Student: The target is a bacterial RNA-binding S4 domain-containing protein: MRLDLFLKTSRLVKQRSLAKRACDGGRVKVGGRAAKASHHVHPGERLRIAYPTKVVEVEVVEVPEGNVSRARARELYRVLSEERVDEFWPDRAR

The starting antibody Fv, numbered sequentially along each chain, is: VH: EVQLQQSGAELVRAGSSVKMSCKASGYTFTSYGMNWVKQRPGQGLEWIGYINPGSGNTKYNEKFKGKTTLTVDKSSSTAYMQLRSLTSEDSAVYFCARNTDGIPDFALAYWGQGTTLTVSS VL: DISMTQGTSSLSARLGDRVTISCRASQDIDNDLNWYQQKPDGTVSLLIYYADDLQSGVPSRFSGSGSGTDYSLTISTLEQEDIATYFCQQDYGFVMTFGGGTKLEIK

Computed backbone of the complex, before any changes:
């Protein structure tokens, strides 16, 4: 599954277009490196996602075959850490 | 079930310091930030600051810098807030609070019961 | 800091009434607006997040609306247990800020 689709499917980002922009803007890292929207996600990978006032790190638990419920979406990853930040973002969209 | 249990009410003298606690249970303590919120009697709510329990990194509302120190004890899953140089302006109820489980929804879903601080002269 | 204004500090309504509480931000906050209920015993609960999303376990009579600077919380059919103070809160800026609260009473 592509990273942009996984971010949308897991509800870590609310829309796929926003997920793609976040990847293109360097706001998503996989294994410590900036990742393209086209990156294929695998269980065990660590995603670092920068939101306007928060940075979270998650571990991928499962990559689904398609869309899932809201409750199921939260089971696709495990939250590792959360940090509140005050960083400049040219695009403050979530 | 996520629970935040706060320490009991405090009556302290002006000029002194106080340290209150927030014990977390029902989740991985180091995965979620802990927020602290002040409520003066009959007044609104003010965000004091935030601590990352994993790293111990803190972020403060500028209004509370110098007044407040946030710490954690990972082994007991407990967050602490120390207030120093107490004045009557510090008399309030203080809450600890944690974000929702669902990212990116960072609203404060879990609240402690509050700790009442009364500062006497 | 982003200031949050609740234009009504106290509001009385009858059981079964439709009640609307307003909240205004000093700037556009892009729906980064939450609503909290504080019961008379001091207990604080999240009701609505991201302007209009209902928190799990919150009765469906609660709803949120608005965008930009203007937001509202609506209770479609007021019940006795809804006696509380209601706060809006923004999480758009680094410093979270709350409205002054609206105390809701049953007349």
């Amino acid at each position: 599954m592509r990273l942009d689709l996984f971010l949308k499917t897991s509800r870590l980002v609310k829309q796929r277009s926003l997920a793609k922009r976040a990847c293109d803007g360097g706001r998503v890292k996989v294994g410590g490196r900036a990742a393209k929207a086209s990156h294929h996600v695998h269980p065990g990978e660590r995603l670092r996602i920068a939101y306007p006032t928060k940075v979270v790190e998650v571990e991928v638990v499962e990559v689904p075959e398609g869309n899932v419920s809201r409750a199921r979406a939260r089971e696709l990853y495990r939250v590792l850490s959360e940090e509140r930040v005050d960083e400049f973002w040219p695009d403050r969209a979530r | 079930e996520v629970q935040l249990q706060q320490s009991g009410a405090e009556l302290v003298r002006a000029g002194s310091s106080v340290k209150m606690s927030c014990k977390a249970s029902g989740y991985t303590f180091t995965s979620y930030g802990m927020n602290w919120v002040k409520q003066r009697p009959g007044q609104g709510l003010e965000w004091i600051g935030y601590i990352n329990p994993g790293s111990g990194n803190t972020k403060y509302n500028e209004k509370f810098k110098g007044k407040t120190t946030l710490t954690v004890d990972k082994s007991s899953s407990t967050a602490y807030m120390q207030l120093r140089s107490l004045t009557s302006e510090d008399s309030a109820v203080y809450f600890c609070a944690r974000n929702t489980d669902g990212i990116p929804d960072f609203a404060l879903a879990y609240w402690g019961q509050g700790t009442t601080l009364t500062v006497s002269s | 800091d982003i200031s949050m204004t609740q234009g009504t500090s106290s509001l009385s309504a009858r059981l079964g009434d439709r009640v609307t509480i307003s909240c205004r931000a000093s700037q556009d906050i892009d729906n980064d607006l939450n609503w909290y209920q504080q019961k008379p015993d001091g207990t604080v609960s999240l009701l609505i997040y991201y302007a209009d999303d209902l928190q799990s376990g919150v009765p469906s009579r609660f709803s949120g609306s608005g965008s930009g600077t203007d937001y509202s919380l609506t209770i479609s059919t007021l019940e006795q247990e809804d006696i509380a103070t209601y706060f809006c809160q923004q999480d758009y800026g680094f410093v979270m800020t709350f409205g002054g609260g609206t105390k809701l009473e049953i007349k």

Tutor: Every structure and binding outcome here is a prediction, and none has been measured.

Student: What happens with heavy-chain Y32M/I103T/F106W?

Tutor: Y32 touches target V79, while I103 and F106 cover a hydrophobic patch including target Y51 and V56. The variant is predicted to bind more weakly. M32 keeps its contact, but T103 loses its packing and W106 shifts toward target T53. Uncovering the patch probably costs more than their new hydrogen bonds repay.

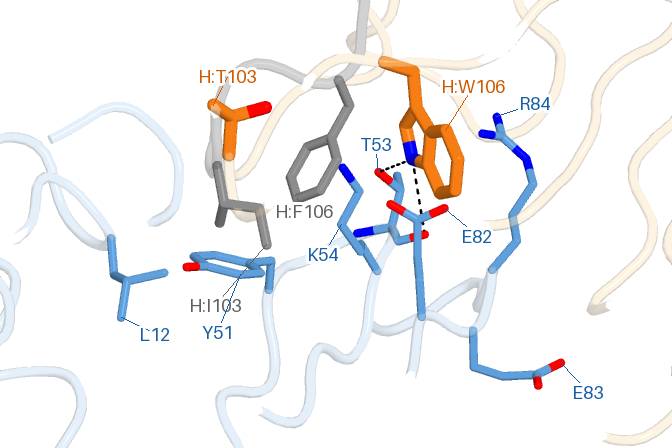
Heavy-chain F106W/I103T near target L12, Y51 and T53, with old side chains gray, new ones orange and target residues blue. In every panel, a dashed line is a polar contact in that particular model; the text counts only contacts that most of the models share.

Student: And heavy-chain N52K with light-chain Y50W?

Tutor: N52 hydrogen-bonds to target E82 and E83; Y50 rests against target K14. Together the replacements are predicted to destabilize the complex greatly, and no reliable pose emerges. Lysine may not reproduce asparagine's short-range bonds, but neither replacement is isolated.

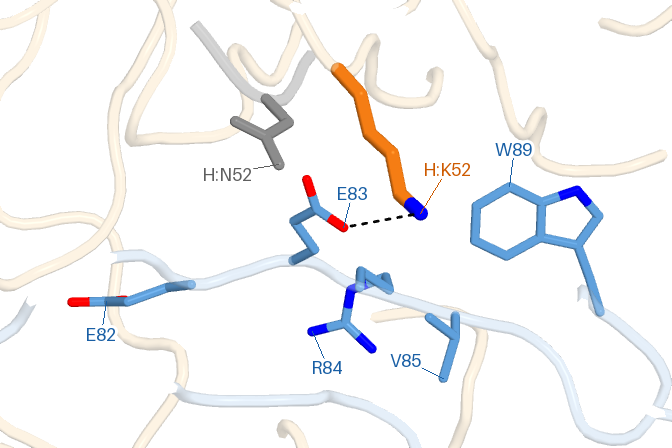
Heavy-chain N52K beside target E82, E83 and R84.

Student: What about heavy-chain Y50D/T58A?

Tutor: This Y50 bonds to the backbone of target E82 and E83 and lies against R84; T58 makes no steady contact. The pair is predicted to stabilize the complex and becomes the template. D50 forms a salt bridge with target R84 while A58 stays uninvolved, so charge pairing is the likelier cause.

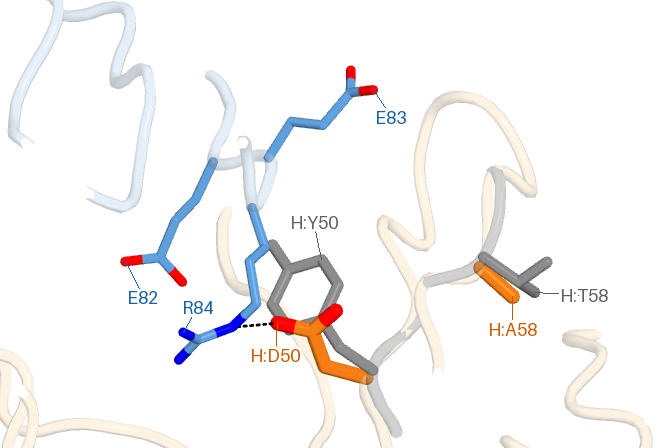
Heavy-chain Y50D/T58A with target E82, E83 and R84.

Student: How does heavy-chain Y32R/G102L fare?

Tutor: Y32 sits on target V79, and G102 grazes target R74 and Y77. Tighter binding is predicted, so both replacements enter the template. R32 keeps the V79 contact and adds a salt bridge to target E82, while L102 packs against R74. Either could outweigh the few backbone hydrogen bonds lost.

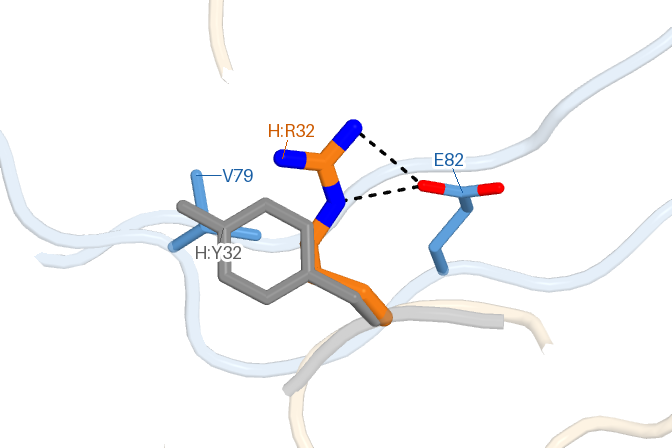
Heavy-chain Y32R beside target V79 and E82.

Student: What of heavy-chain S55P with light-chain Y50F?

Tutor: S55 brushes target E83, and Y50 now contacts target K14 and R94. This variant is predicted to bind more weakly than the template. F50 retains only K14, and heavy-chain D50 loses its bridge to target R84. Rigid proline may disturb the loop near D50, or the missing hydroxyl may matter.

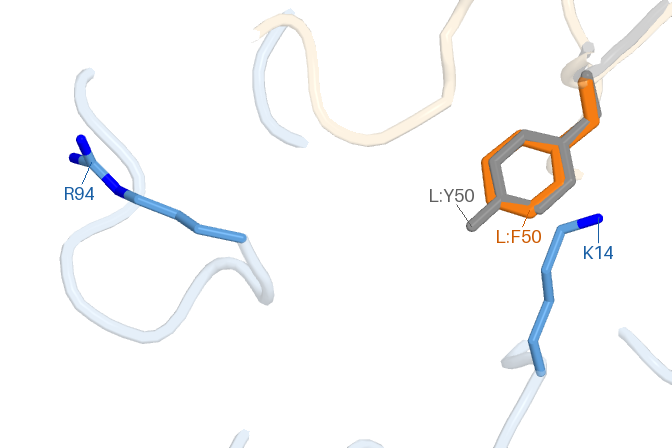
Light-chain Y50F with target K14 and R94.

Student: Suppose we combine heavy-chain K59F and light-chain Y50W?

Tutor: K59 pairs with target E83 and bonds to the R84 backbone; Y50 touches target K14 and R94. Predicted binding is much weaker. F59 keeps only packing against R84, and W50 only against K14. Phenylalanine can supply neither of lysine's polar bonds, a plausible cause, though tryptophan may contribute.

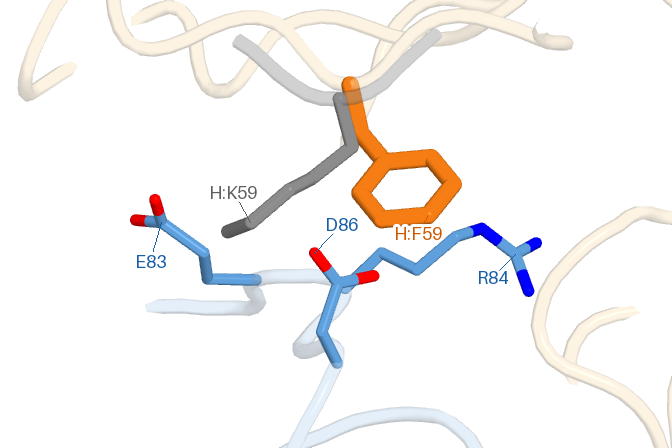
Heavy-chain K59F near target E83, R84 and D86.

Student: And heavy-chain G54K/D105Y with light-chain Y50W?

Tutor: G54 has no steady partner, D105 forms a salt bridge with target K14, and Y50 contacts K14 and R94. The combination is predicted to bind more tightly and becomes the template. Heavy-chain K54 reaches target E57, despite the nearby positive R46. Y105 packs along target K14 and W50 against R94. Aromatic rings may suit these long basic side chains, though the credit cannot be divided.

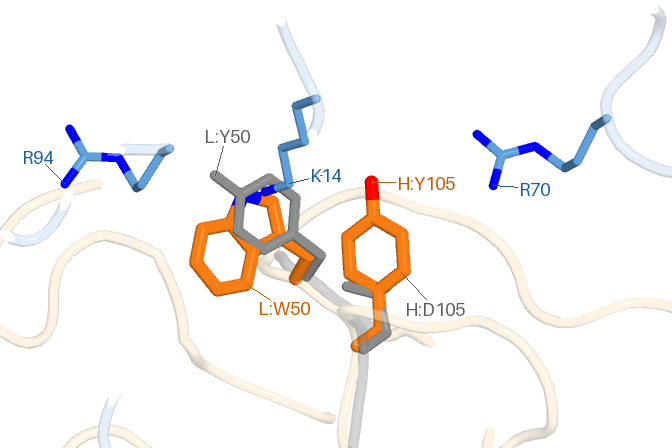
Light-chain Y50W and heavy-chain D105Y with target K14, R70 and R94.

Student: What does heavy-chain G33S with light-chain Y92W do?

Tutor: G33 lightly touches target E82, and Y92 lies against target R92. Predicted binding is essentially unchanged, so the template stays. S33 hydrogen-bonds to E82 and W92 adds a backbone bond to R92. Those gains may be offset as heavy-chain K54 loses target E57 and light-chain W50 loses R94.

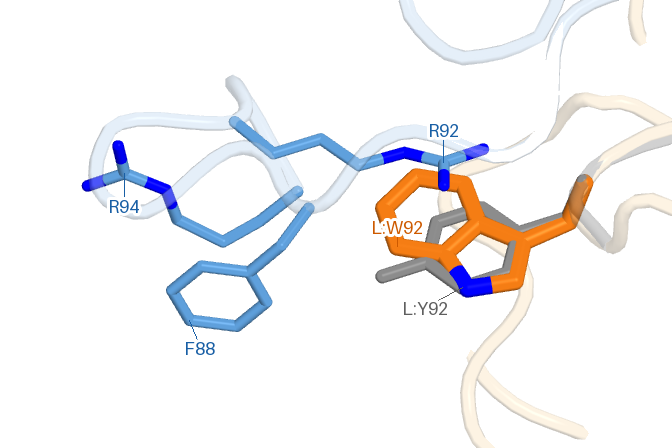
Light-chain Y92W near target F88, R92 and R94.

Student: How about heavy-chain D50L with light-chain Y92F?

Tutor: D50 pairs with target R84, and Y92 meets target R92. These replacements are predicted to destabilize the complex. L50 still touches R84 but cannot balance its charge, and F92 leaves R92. Both losses could matter.

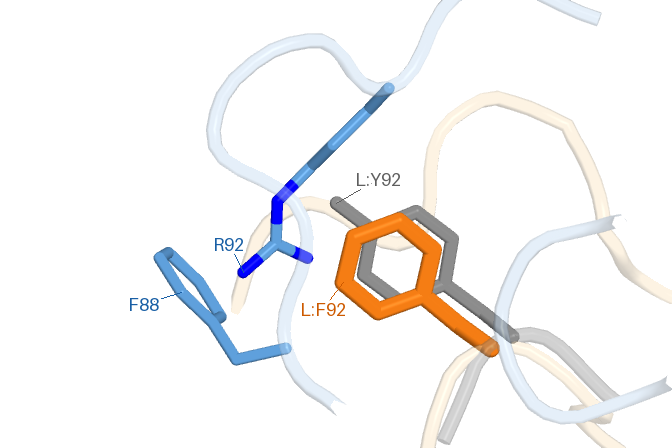
Light-chain Y92F with target F88 and R92.

Student: And heavy-chain I103L with light-chain G93L?

Tutor: I103 covers target L12, Y51 and V56; G93 skims target T53 and R84. The variant is predicted to bind about as tightly as the template, which is kept. L103 trades Y51 for target Y77, and L93 remains peripheral. The patch apparently accepts a similarly sized hydrophobic residue.

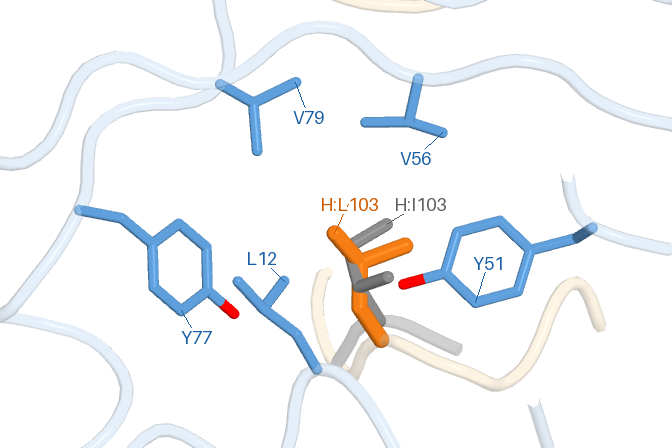
Heavy-chain I103L among target L12, Y51, V56, Y77 and V79.

Student: What follows from heavy-chain K54G/I103V/Y105D?

Tutor: K54 pairs with target E57, I103 covers the hydrophobic patch, and Y105 lies along target K14. A large destabilization of the complex is predicted. G54 loses its partner, V103 keeps the same neighbors, and D105 regains the K14 bridge. This suggests that heavy-chain K54, Y105 or both helped earlier, although valine's smaller size could also hurt.

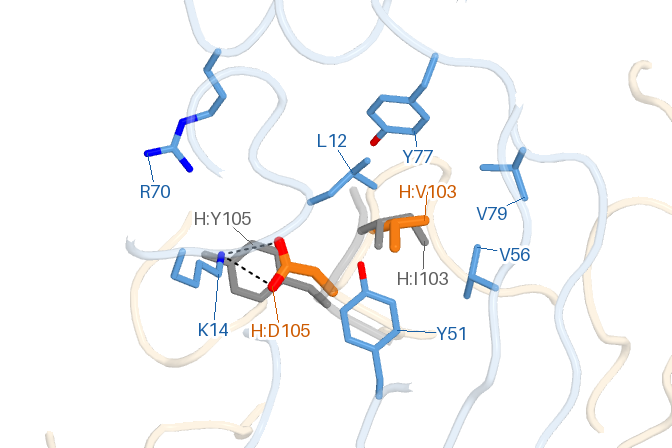
Heavy-chain I103V/Y105D near target L12, K14, Y51 and V56.

Student: What about heavy-chain G33H/N99H?

Tutor: G33 just reaches target E82, to which N99 hydrogen-bonds. This pair is predicted to bind far more weakly, with no dependable structure. Two rings may crowd E82, but there are no contacts to confirm that.

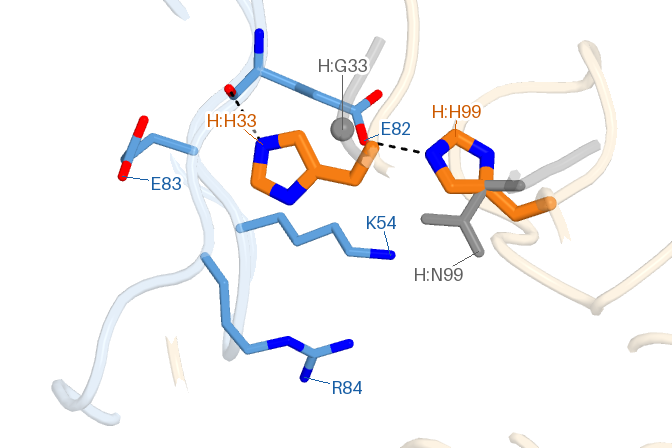
Heavy-chain G33H/N99H near target E82, E83 and R84.

Student: And heavy-chain Y105N with light-chain Y92N?

Tutor: These tyrosines lie against target K14 and R92, respectively. The prediction is weaker binding. Neither asparagine keeps that contact, probably because it lacks a ring's reach and broad face.

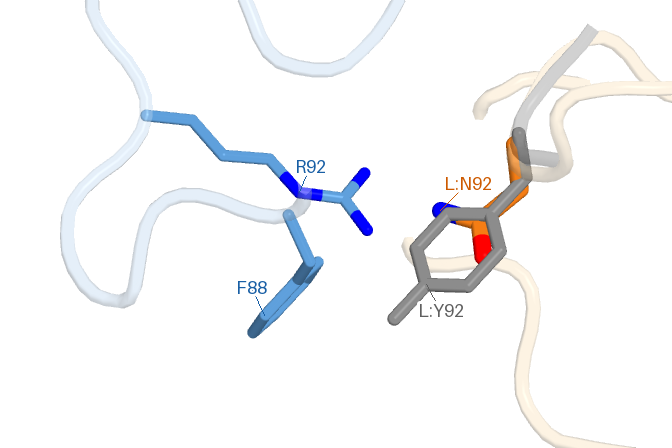
Light-chain Y92N beside target F88 and R92.

Student: How does heavy-chain R32L/N99Y with light-chain Y49S turn out?

Tutor: R32 and N99 both hold target E82, while Y49 grazes target R70. The replacements are predicted to destabilize the complex severely. No pose is trustworthy, so I can only suspect the loss of charge pairing and the added bulk around E82.

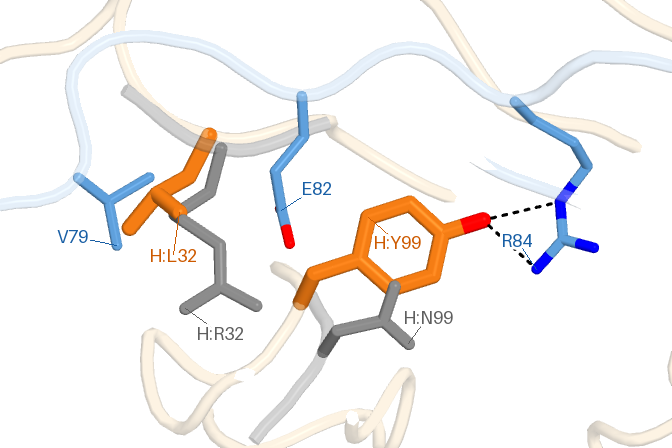
Heavy-chain N99Y/R32L with target V79, E82 and R84.

Student: What of heavy-chain N52Q/Y105D with light-chain F94S?

Tutor: N52 bonds to target E83, Y105 contacts target K14, and F94 spans target R84, V85 and D86. Much weaker binding is predicted, and the binder cannot be placed reliably. Removing two aromatic faces could explain it, as could lengthening the side chain beside E83.

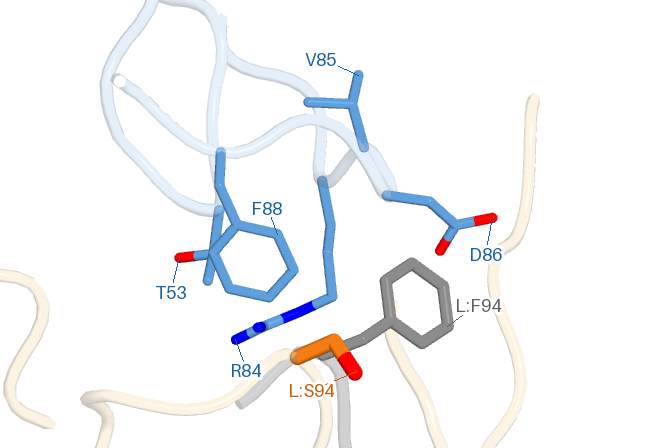
Light-chain F94S near target R84, V85 and D86.

Student: And heavy-chain N99R/L102I?

Tutor: N99 hydrogen-bonds to target E82, and L102 rests on target R74. The variant is predicted to bind far more weakly. R99 forms a salt bridge with E82, but heavy-chain R32 loses its own, and I102 scarcely reaches R74. The arginines may compete for one carboxylate while isoleucine packs less well.

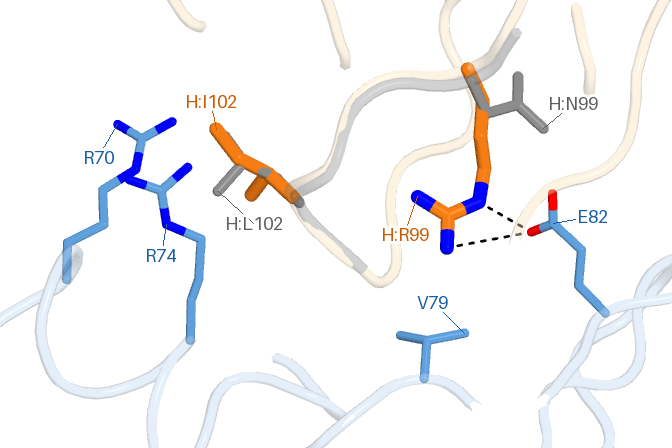
Heavy-chain N99R/L102I with target R70, R74, V79 and E82.

Student: Which design is best overall?

Tutor: The template carrying heavy-chain Y32R/Y50D/G54K/T58A/G102L/D105Y and light-chain Y50W. It is predicted to bind far more tightly than the start, with a confidently modelled interface: VH: EVQLQQSGAELVRAGSSVKMSCKASGYTFTSRGMNWVKQRPGQGLEWIGDINPKSGNAKYNEKFKGKTTLTVDKSSSTAYMQLRSLTSEDSAVYFCARNTDLIPYFALAYWGQGTTLTVSS VL: DISMTQGTSSLSARLGDRVTISCRASQDIDNDLNWYQQKPDGTVSLLIYWADDLQSGVPSRFSGSGSGTDYSLTISTLEQEDIATYFCQQDYGFVMTFGGGTKLEIK

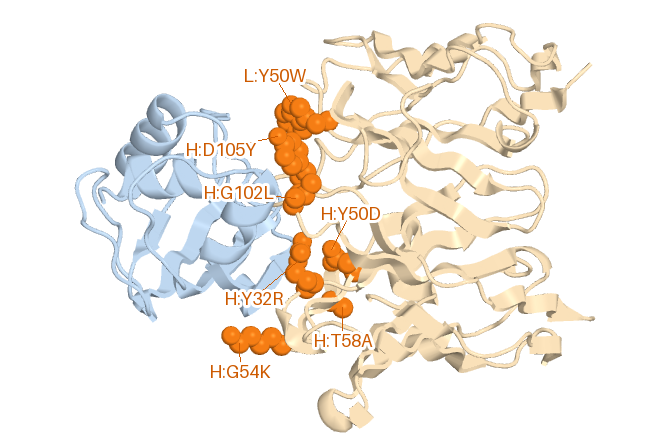
The final complex, target pale blue and binder pale orange, with side chains differing from the start as orange spheres.

Student: What does this target want from a binder?

Tutor: The predictions favor complementary charges along target E82, E83 and R84: heavy-chain R32, K59 and D50 respectively, with compact asparagines at heavy-chain 52 and 99. Light-chain D91 also pairs with target R84 and K54. Heavy-chain K54 can reach target E57, though variants without that bridge sometimes fare equally well.

They also favor hydrophobic cover for target L12, Y51 and V56, from isoleucine or leucine at heavy-chain 103 alongside F106. Broad side chains suit the other contacts: heavy-chain L102 on target R74 and Y105 on K14, and light-chain W50 on target R94, tyrosine or tryptophan at 92 on R92, and F94 across R84 to D86.

They disfavor crowding target E82, stripping E83 or R84 of its charged partner, putting a polar residue on the hydrophobic patch, and shrinking the aromatic contacts. Since the replacements come in groups, each single-position preference remains an inference.